Ranked variants of a minibinder against an intein splicing region

The target is the intein N-terminal splicing region from Flavobacteriaceae.

Target sequence: MKVLFFIIVLLTVQSCTTKKYIQKRQLPEGIKSATEEIYVVENNQKKLLHKKQMVFTRNGRIKYSKTVDSLGNLLQKTKKKLWFEVELYPDKEPYYCKTRWKPNHRERISCYTKKQYKENEAIYHYNKDGTIDKIVDNFTSFNTRYFFYTNKELSKIVTKDKKDTSIDEVLISCETKDEKGACLKEIRISNKTNNKEEILFSPNYD

Starting binder sequence: REFFFKLEKAYRENFKNVDTKNKEALKKFVYKYYKIKKAYDGEDFYEEDDRDDILDFLEDEDVEFTKEDFDEMVR

Here is the predicted structure of the unmutated complex.
Amino acid sequence: MKVLFFIIVLLTVQSCTTKKYIQKRQLPEGIKSATEEIYVVENNQKKLLHKKQMVFTRNGRIKYSKTVDSLGNLLQKTKKKLWFEVELYPDKEPYYCKTRWKPNHRERISCYTKKQYKENEAIYHYNKDGTIDKIVDNFTSFNTRYFFYTNKELSKIVTKDKKDTSIDEVLISCETKDEKGACLKEIRISNKTNNKEEILFSPNYD
Amino acid sequence: REFFFKLEKAYRENFKNVDTKNKEALKKFVYKYYKIKKAYDGEDFYEEDDRDDILDFLEDEDVEFTKEDFDEMVR
């Protein structure tokens, strides 16, 4: 299921929120930019799925991002504006995403067309350290993704539908870290489908 | 919402006329738009979020404005 791969990686790293991206992703302070390459592994063969370039603000949020497919075709661009984020897709009108902070460490993120039609919405719940606890899609799928940490590192994401039935479980491990603690190679394996992804992360601190 | 587009557009257009080396003028300008945004957000208002947005914007414009400047502005 292409959508499930896309959701596991893109939605967990895709952010139109004001909460610090580096806190969500457990990245080191001082990171300036990064490239993320996501490979699907099937039958012991790696196939590049997406390449995402990110530039960060001093406050650890995404200032600009660009995602391309394996052939270099644009899939998405994001730009942080003062009060909202713009999401650009090929052959579609832009989406404008607004974050509203809610009590008890929550953010409501809503995306609209220029004519103010709501196109997507989710509620992000955070742990006190700024990492993600769960993401509730309250608009399209009504699925909830639960984030679990082992030794303070993300180790599992469980997706449950609106009936609280587990529809996917993804085991996550970091194979390699740099000297600042950023995970350079991450492996994700679905327990339900046995689909495997390798994520290569190339941070730049200069 | 068209409100955020119009608010940001007004902010950027009027920012061009601010003497950013005059810290009091800068604070007065930023405070004006901060209050408009705060009134619009109502119950959804979150100072830390808007503070960081303002700090990031001014950094991108190569304008000196610290967290302490913000804290003094809203006091």
């Amino acid at each position: 299921m292409k959508v499930l791969f896309f959701i596991i990686v893109l939605l967990t790293v895709q952010s139109c929120t004001t909460k610090k991206y580096i806190q969500k992703r457990q990245l080191p302070e001082g990171i300036k930019s990064a490239t993320e390459e996501i490979y699907v592994v099937e039958n012991n063969q790696k196939k590049l799925l997406h390449k995402k370039q990110m530039v960060f603000t001093r406050n650890g949020r995404i200032k600009y991002s660009k995602t391309v497919d394996s052939l270099g075709n644009l899939l998405q661009k994001t730009k942080k504006k003062l009060w909202f984020e713009v999401e650009l897709y090929p052959d579609k009108e832009p989406y404008y995403c607004k974050t509203r902070w809610k009590p008890n460490h929550r953010e409501r993120i809503s995306c609209y067309t220029k004519k103010q039609y709501k196109e997507n919405e989710a509620i992000y719940h955070y742990n006190k350290d700024g990492t993600i606890d769960k993401i509730v899609d309250n608009f399209t799928s009504f699925n909830t993704r639960y984030f679990f940490y082992t030794n303070k590192e993300l180790s599992k994401i469980v997706t449950k539908d609106k009936k609280d039935t587990s529809i996917d479980e993804v085991l996550i491990s970091c194979e390699t870290k740099d000297e600042k603690g950023a995970c350079l190679k991450e492996i994700r394996i679905s327990n339900k489908t046995n689909n495997k992804e390798e994520i290569l992360f190339s941070p730049n601190y200069d | 919402r068209e409100f955020f587009f119009k608010l940001e557009k007004a902010y950027r257009e009027n920012f061009k006329n601010v003497d950013t080396k005059n810290k009091e003028a800068l604070k007065k300008f930023v405070y004006k738009y901060y209050k408009i945004k705060k009134a619009y957000d109502g119950e959804d208002f979150y100072e830390e979020d808007d503070r960081d947005d303002i700090l990031d914007f001014l950094e991108d414009e190569d304008v000196e404005f610290t967290k302490e400047d913000f804290d003094e502005m809203v006091r």

All structures and binding outcomes here are computed predictions, and none comes from an experiment.

1. Is the Y46D variant predicted to bind better than the starting design? No, it is predicted to be far worse. The binder's Y46 sits in a loop and rests against the target's W101. With aspartate there, the binder cannot be placed reliably on the target. A short, charged side chain is probably a poor substitute for a ring beside tryptophan. The starting design remains the current lead.

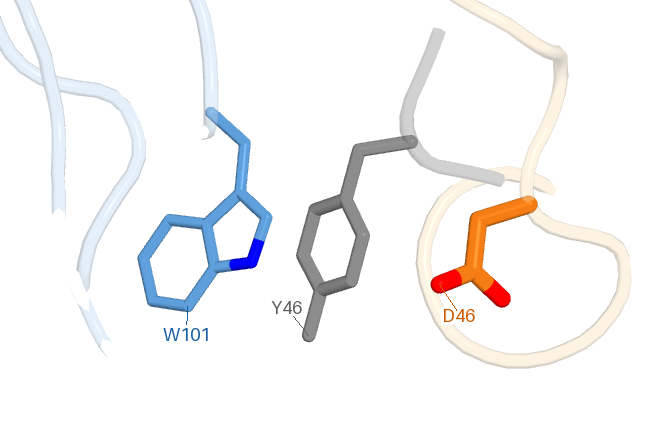
Y46D is laid onto the earlier pose beside target W101, with the old side chain in gray, the new one in orange and the target residue in blue. In every panel, a dashed line is a polar contact in that particular model; a bond that most other predictions lack is treated as absent in the text.

2. Does predicted binding rise after F57Y? Yes, it rises, and this variant becomes the current lead. In the binder's helix 3, either ring lies against target L82, while nearby binder E59 gains a hydrogen bond to the backbone of target R58. The added hydroxyl has no evident partner, so the contacts do not clearly explain the gain.

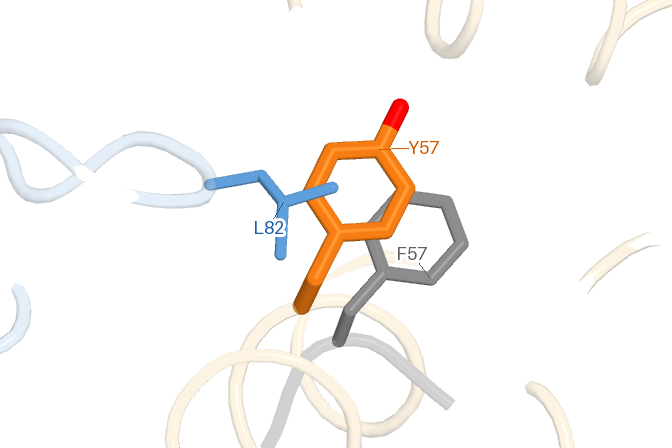
F57Y is shown with target L82.

3. Does F5I strengthen or weaken the modelled complex? It strengthens it, and the mutation is carried forward. In helix 1, binder F5 touches target F84, Y96 and Q116, whereas isoleucine keeps only Y96 in this model. The smaller, branched side chain may fit this aromatic surface more comfortably, even though it touches less of it.

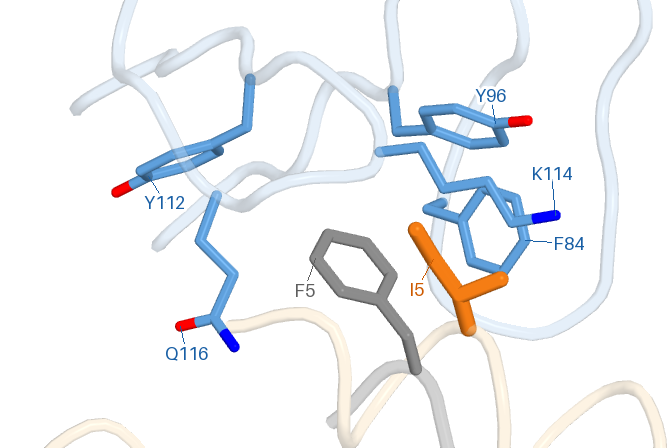
F5I is shown with target F84, Y96, Y112, K114 and Q116.

4. How does the variant with Y11I and D50F bind compared with the current lead? It is predicted to bind far more weakly and is set aside. Binder Y11, in helix 1, meets target L82, and isoleucine meets both L82 and W83. In helix 3, binder D50 only grazes target W83, while phenylalanine lies against it. Losses elsewhere include the salt bridge from binder D49 to target R61 and the hydrogen bond from binder D53 to the W83 backbone. The new nonpolar contacts may displace useful polar ones, but neither mutation can be blamed alone.

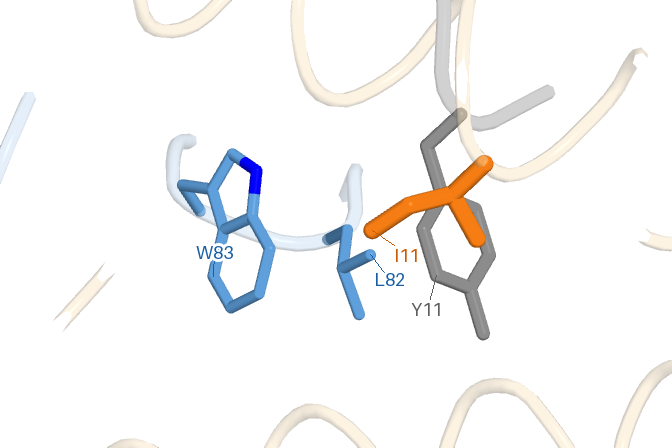
Y11I is shown with target L82 and W83.

5. Does D49W tend to improve or spoil predicted binding? It spoils it badly, so the current lead stands. Binder D49, in helix 3, forms a salt bridge with target R61, and the tryptophan variant has no dependable placement. Losing the charge, adding a bulky ring, or both could be responsible.

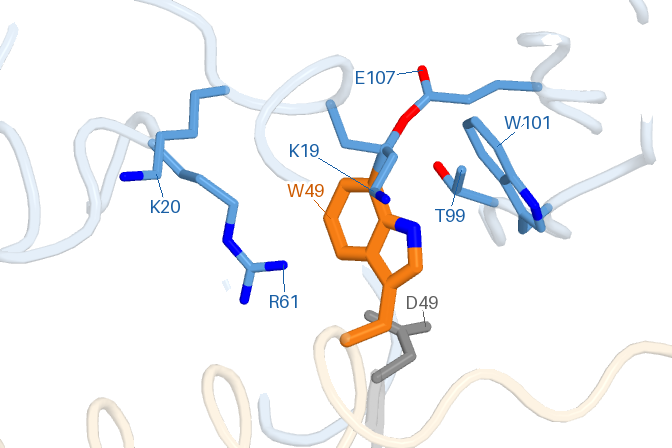
D49W is shown with target K19, K20, R61, T99, W101 and E107.

6. Is the variant with R1M and Y11F predicted to be the better binder? Yes, it is predicted better, and both mutations join the current lead. At the binder's N-terminus, R1 contacts only target Q116. Methionine keeps that contact, including its backbone hydrogen bond, and also settles against target F84, Y96, K98 and Y112. A flexible, nonpolar chain plausibly suits this largely aromatic patch. Binder F11 reaches target W83 as well as the L82 that tyrosine touches, and binder Y33 also gains contact with W83. The two mutations' contributions cannot be separated.

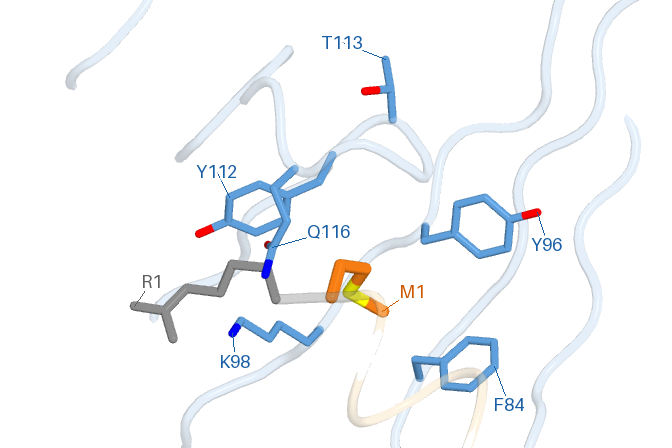
R1M is shown with target F84, Y96, K98, Y112, T113 and Q116.

7. Does predicted binding rise after K37R and D49E together? Yes, it rises, and both are kept. In helix 2, binder R37 leans on target W83 as lysine does, although it lies near the like charges of target K98 and R100. In the preceding lead, binder D49 forms salt bridges with target K20 and R61, hydrogen-bonds to Y21 and touches W101. The longer glutamate instead pairs with target K98 and lies along R100 and W101. Binder D41 replaces D44 as the partner of target R100, and binder D50 gains a hydrogen bond to target W83. This rearranged network may explain the gain, which belongs to the pair.

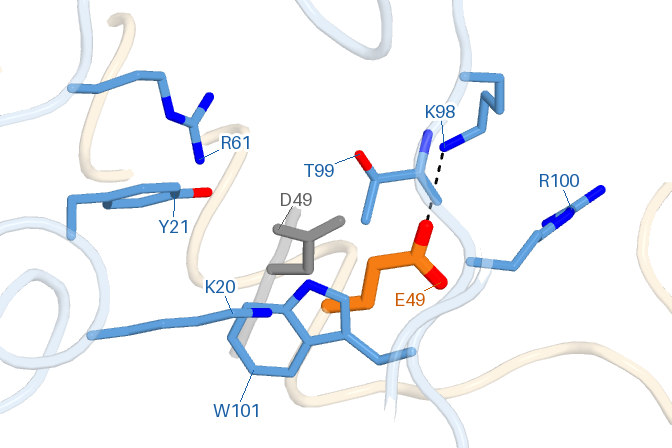
D49E is shown with target K20, Y21, R61, K98, T99, R100 and W101.

8. Does E49Y strengthen or weaken the modelled complex? It weakens it, so glutamate stays. Tyrosine touches target T18 and T99, giving up the salt bridge to K98 and the contacts with R100 and W101. Together with D49W, this suggests that a negative charge suits this basic part of the target better than an aromatic ring does.

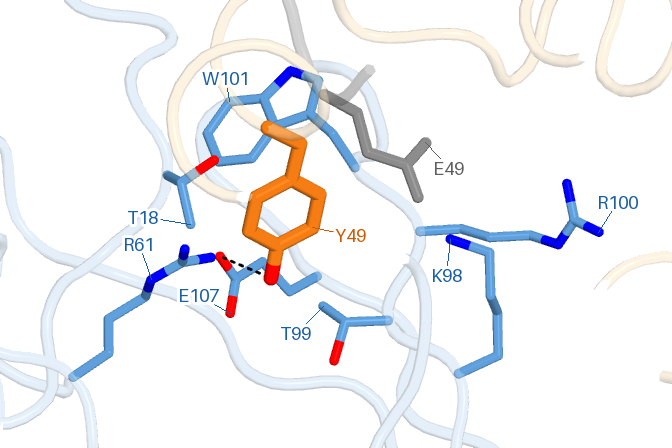
E49Y is shown with target T18, R61, K98, T99, R100, W101 and E107.

9. How does the variant with F11Y and Y46L bind compared with the current lead? It is predicted to bind more weakly, and neither mutation is kept. Binder position 11 still touches target L82 and W83, and position 46 still touches target W101. Elsewhere, binder E2 trades target Q116 for K114, and binder F4 trades target W83 for F84. The restored hydroxyl or the lost ring could be the cause, but the contacts do not settle which.

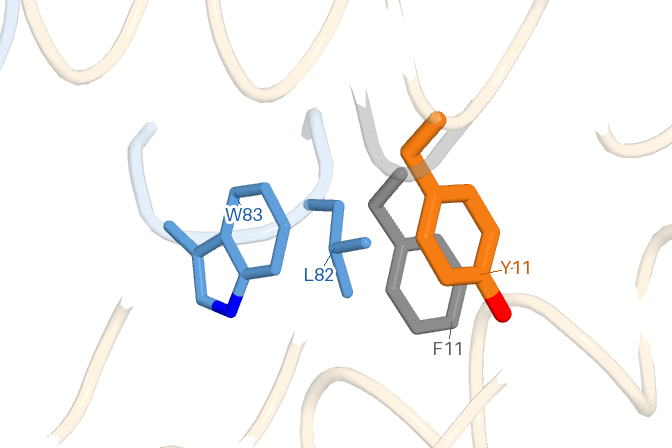
F11Y is shown with target L82 and W83.

10. Does M1E tend to improve or spoil predicted binding? It spoils it severely and is dropped. The backbone hydrogen bond to target Q116 survives, but methionine's contacts with target F84, Y96, K98 and Y112 disappear, and the binder shifts. A carboxylate is costly to remove from water, which probably keeps it out of this aromatic patch.

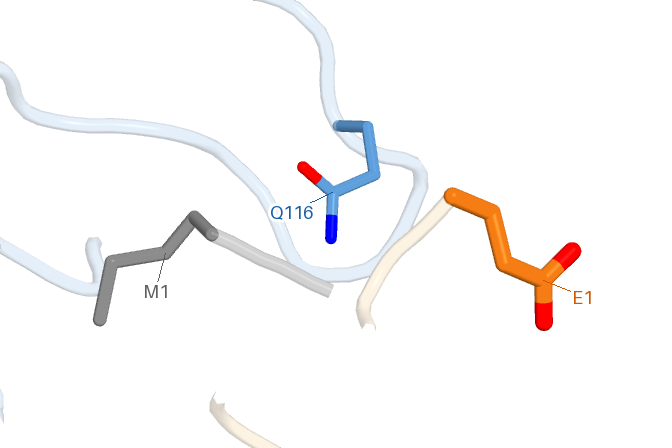
M1E is shown with target Q116, with the old binder laid onto the new pose.

11. Is the D52T variant predicted to be the better binder? No, it is predicted to be comparable, and the current lead is unchanged. In helix 3, binder D52 touches target T17 and W101. Threonine retains W101, while binder D56 gains a close contact with target N59. The aspartate forms no salt bridge here, which may be why its charge is dispensable.

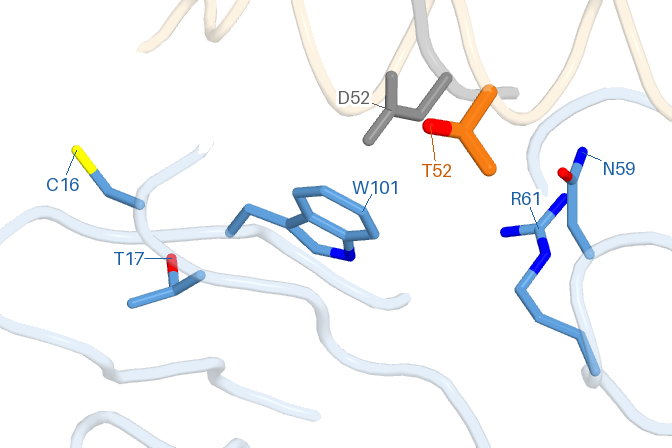
D52T is shown with target C16, T17, N59, R61 and W101.

12. Does predicted binding rise after E2H? No, it falls, and glutamate is retained. At the start of helix 1, either residue touches target Q116 and makes a backbone hydrogen bond to it, so the local contacts do not explain the decline. The effect may be indirect, since binder M1 loses contact with target K98 and binder D53 changes how it meets target W83.

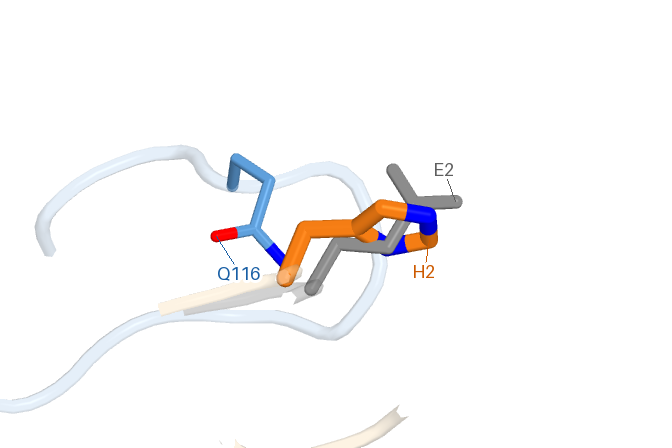
E2H is shown with target Q116.

13. Does E59R strengthen or weaken the modelled complex? It weakens it and is not carried forward. Binder E59, in helix 3, rests against target R58. Arginine keeps that contact and adds hydrogen bonds to target R58 and N59, but binder E2 loses target Q116 and binder F4 loses target W83. These distant losses, or a positive charge placed beside R58, may outweigh the new bonds.

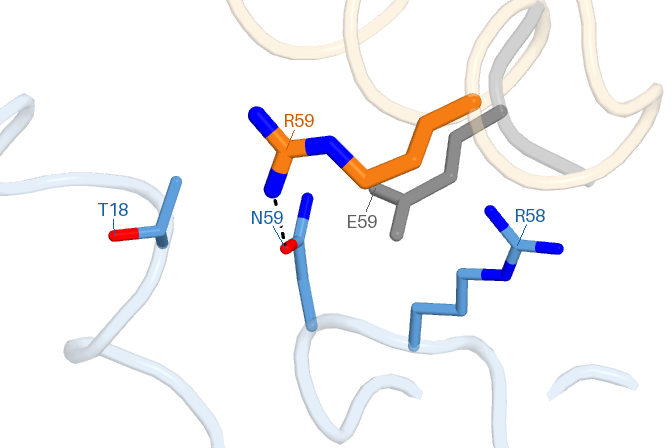
E59R is shown with target T18, R58 and N59.

14. How does the variant with F4W and F11I bind compared with the current lead? It is predicted to bind far more weakly, and both mutations are discarded. In helix 1, binder F4 touches target W83, K98 and R100, and tryptophan exchanges R100 for F84. Binder I11 hardly reaches target L82 and W83, which phenylalanine covers. Both variants containing I11 fare much worse, hinting that a ring matters there, although each carries a second mutation.

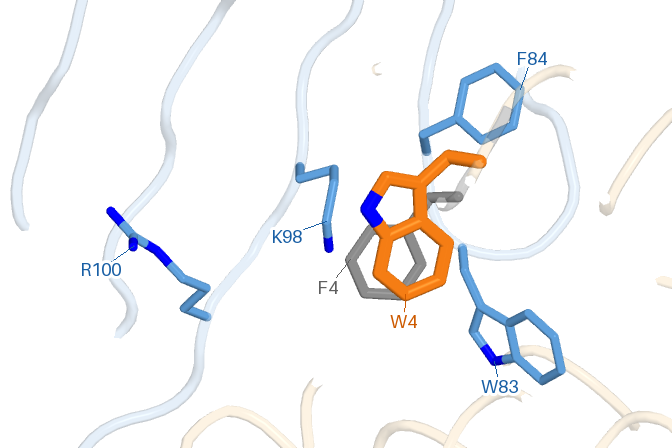
F4W is shown with target W83, F84, K98 and R100.

15. Do M1V and D62E together tend to improve or spoil predicted binding? They spoil it greatly, so the current lead holds. Valine keeps methionine's contacts with target Y96, K98, Y112 and Q116 but misses F84. The binder moves, and its D41 loses the salt bridge to target R100. Binder position 62, in a loop, makes no lasting target contact with either side chain. The shorter reach of valine is therefore the likelier cause, though it is not tested alone.

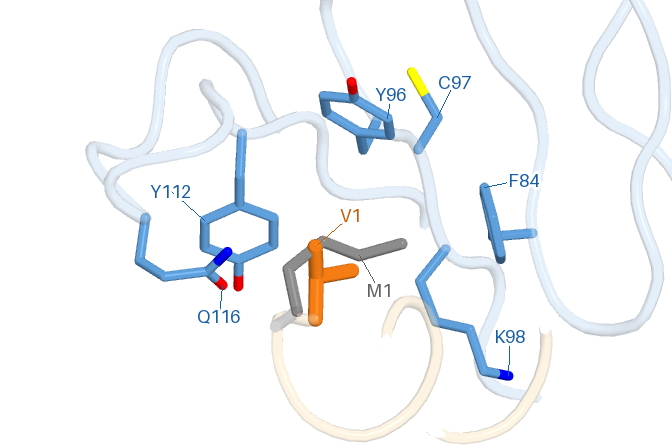
M1V is shown with target F84, Y96, C97, K98, Y112 and Q116.

16. Is the variant with E49D and D52T predicted to be the better binder? No, it is predicted worse and is set aside. Binder D49 touches target W101 and hydrogen-bonds to its backbone, but lacks glutamate's salt bridge to K98 and contact with R100. Binder position 52 moves from target T17 and W101 to N59 and R61. Because D52T alone changes little, shortening the acid at position 49 probably accounts for the loss.

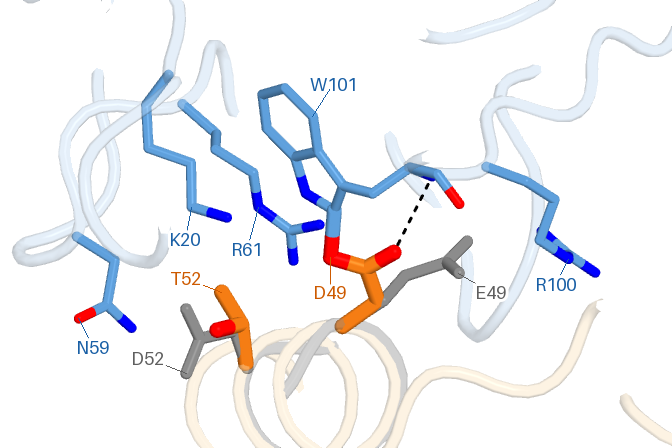
E49D and D52T are shown with target K20, N59, R61, R100 and W101, with the old binder laid onto the new pose.

17. Does predicted binding rise after Y33K? No, it falls sharply, and tyrosine stays. Binder Y33, in helix 2, lies against target W83. Lysine touches both W83 and L82 and hydrogen-bonds to the L82 backbone, but the binder shifts and its E2 leaves target Q116 for K114. A ring probably suits this nonpolar spot better than a flexible, charged chain does.

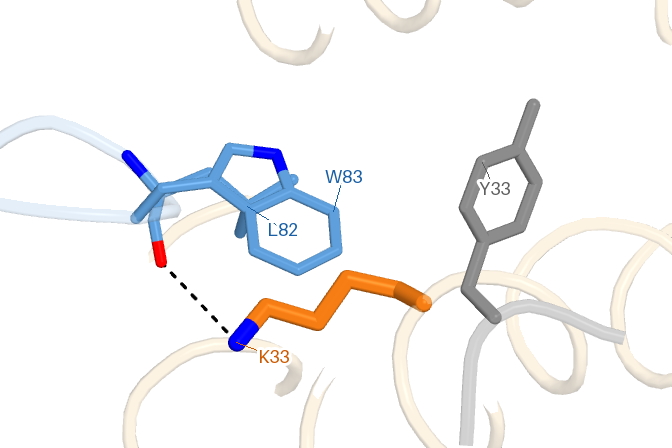
Y33K is shown with target L82 and W83.

The best design overall is variant 7, which carries R1M, F5I, Y11F, K37R, D49E and F57Y. It is predicted to bind far better than the starting design, and its interface is modelled with confidence.

Final binder sequence: MEFFIKLEKAFRENFKNVDTKNKEALKKFVYKYYKIRKAYDGEDFYEEEDRDDILDYLEDEDVEFTKEDFDEMVR

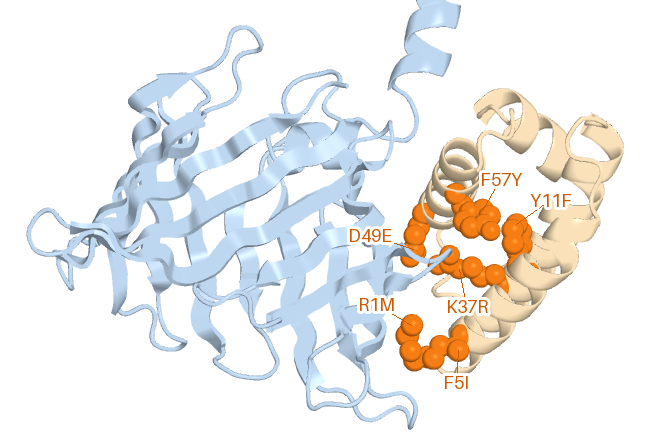
The final complex is shown with the target in pale blue, the binder in pale orange and the side chains that differ from the start as orange spheres.

The predictions favor a binder that surrounds the target's L82 and W83 with rings, supplied here by F4, F11, Y33 and Y57. Single mutations support tyrosine over lysine at 33 and over phenylalanine at 57, while the case for F4 and F11 rests on paired changes. Against the target's aromatic patch of F84, Y96 and Y112, they favor a long, nonpolar methionine at binder position 1, with a compact isoleucine at 5. Beside target W101, they favor keeping the binder's Y46.

For the target's basic residues, the predictions favor acidic partners, most clearly a glutamate at binder position 49 that is long enough to reach target K98. Binder D41 also pairs with target R100, D53 and D56 with target R61, and D60 with target K63, though none of these is varied. Glutamate is preferred to histidine at binder position 2 and to arginine at 59, while 52 tolerates threonine. The changes to avoid, on these predictions, are an acid at 1 or 46, lysine at 33, a bulky ring at 49, and probably a short, branched side chain at 1 or 11.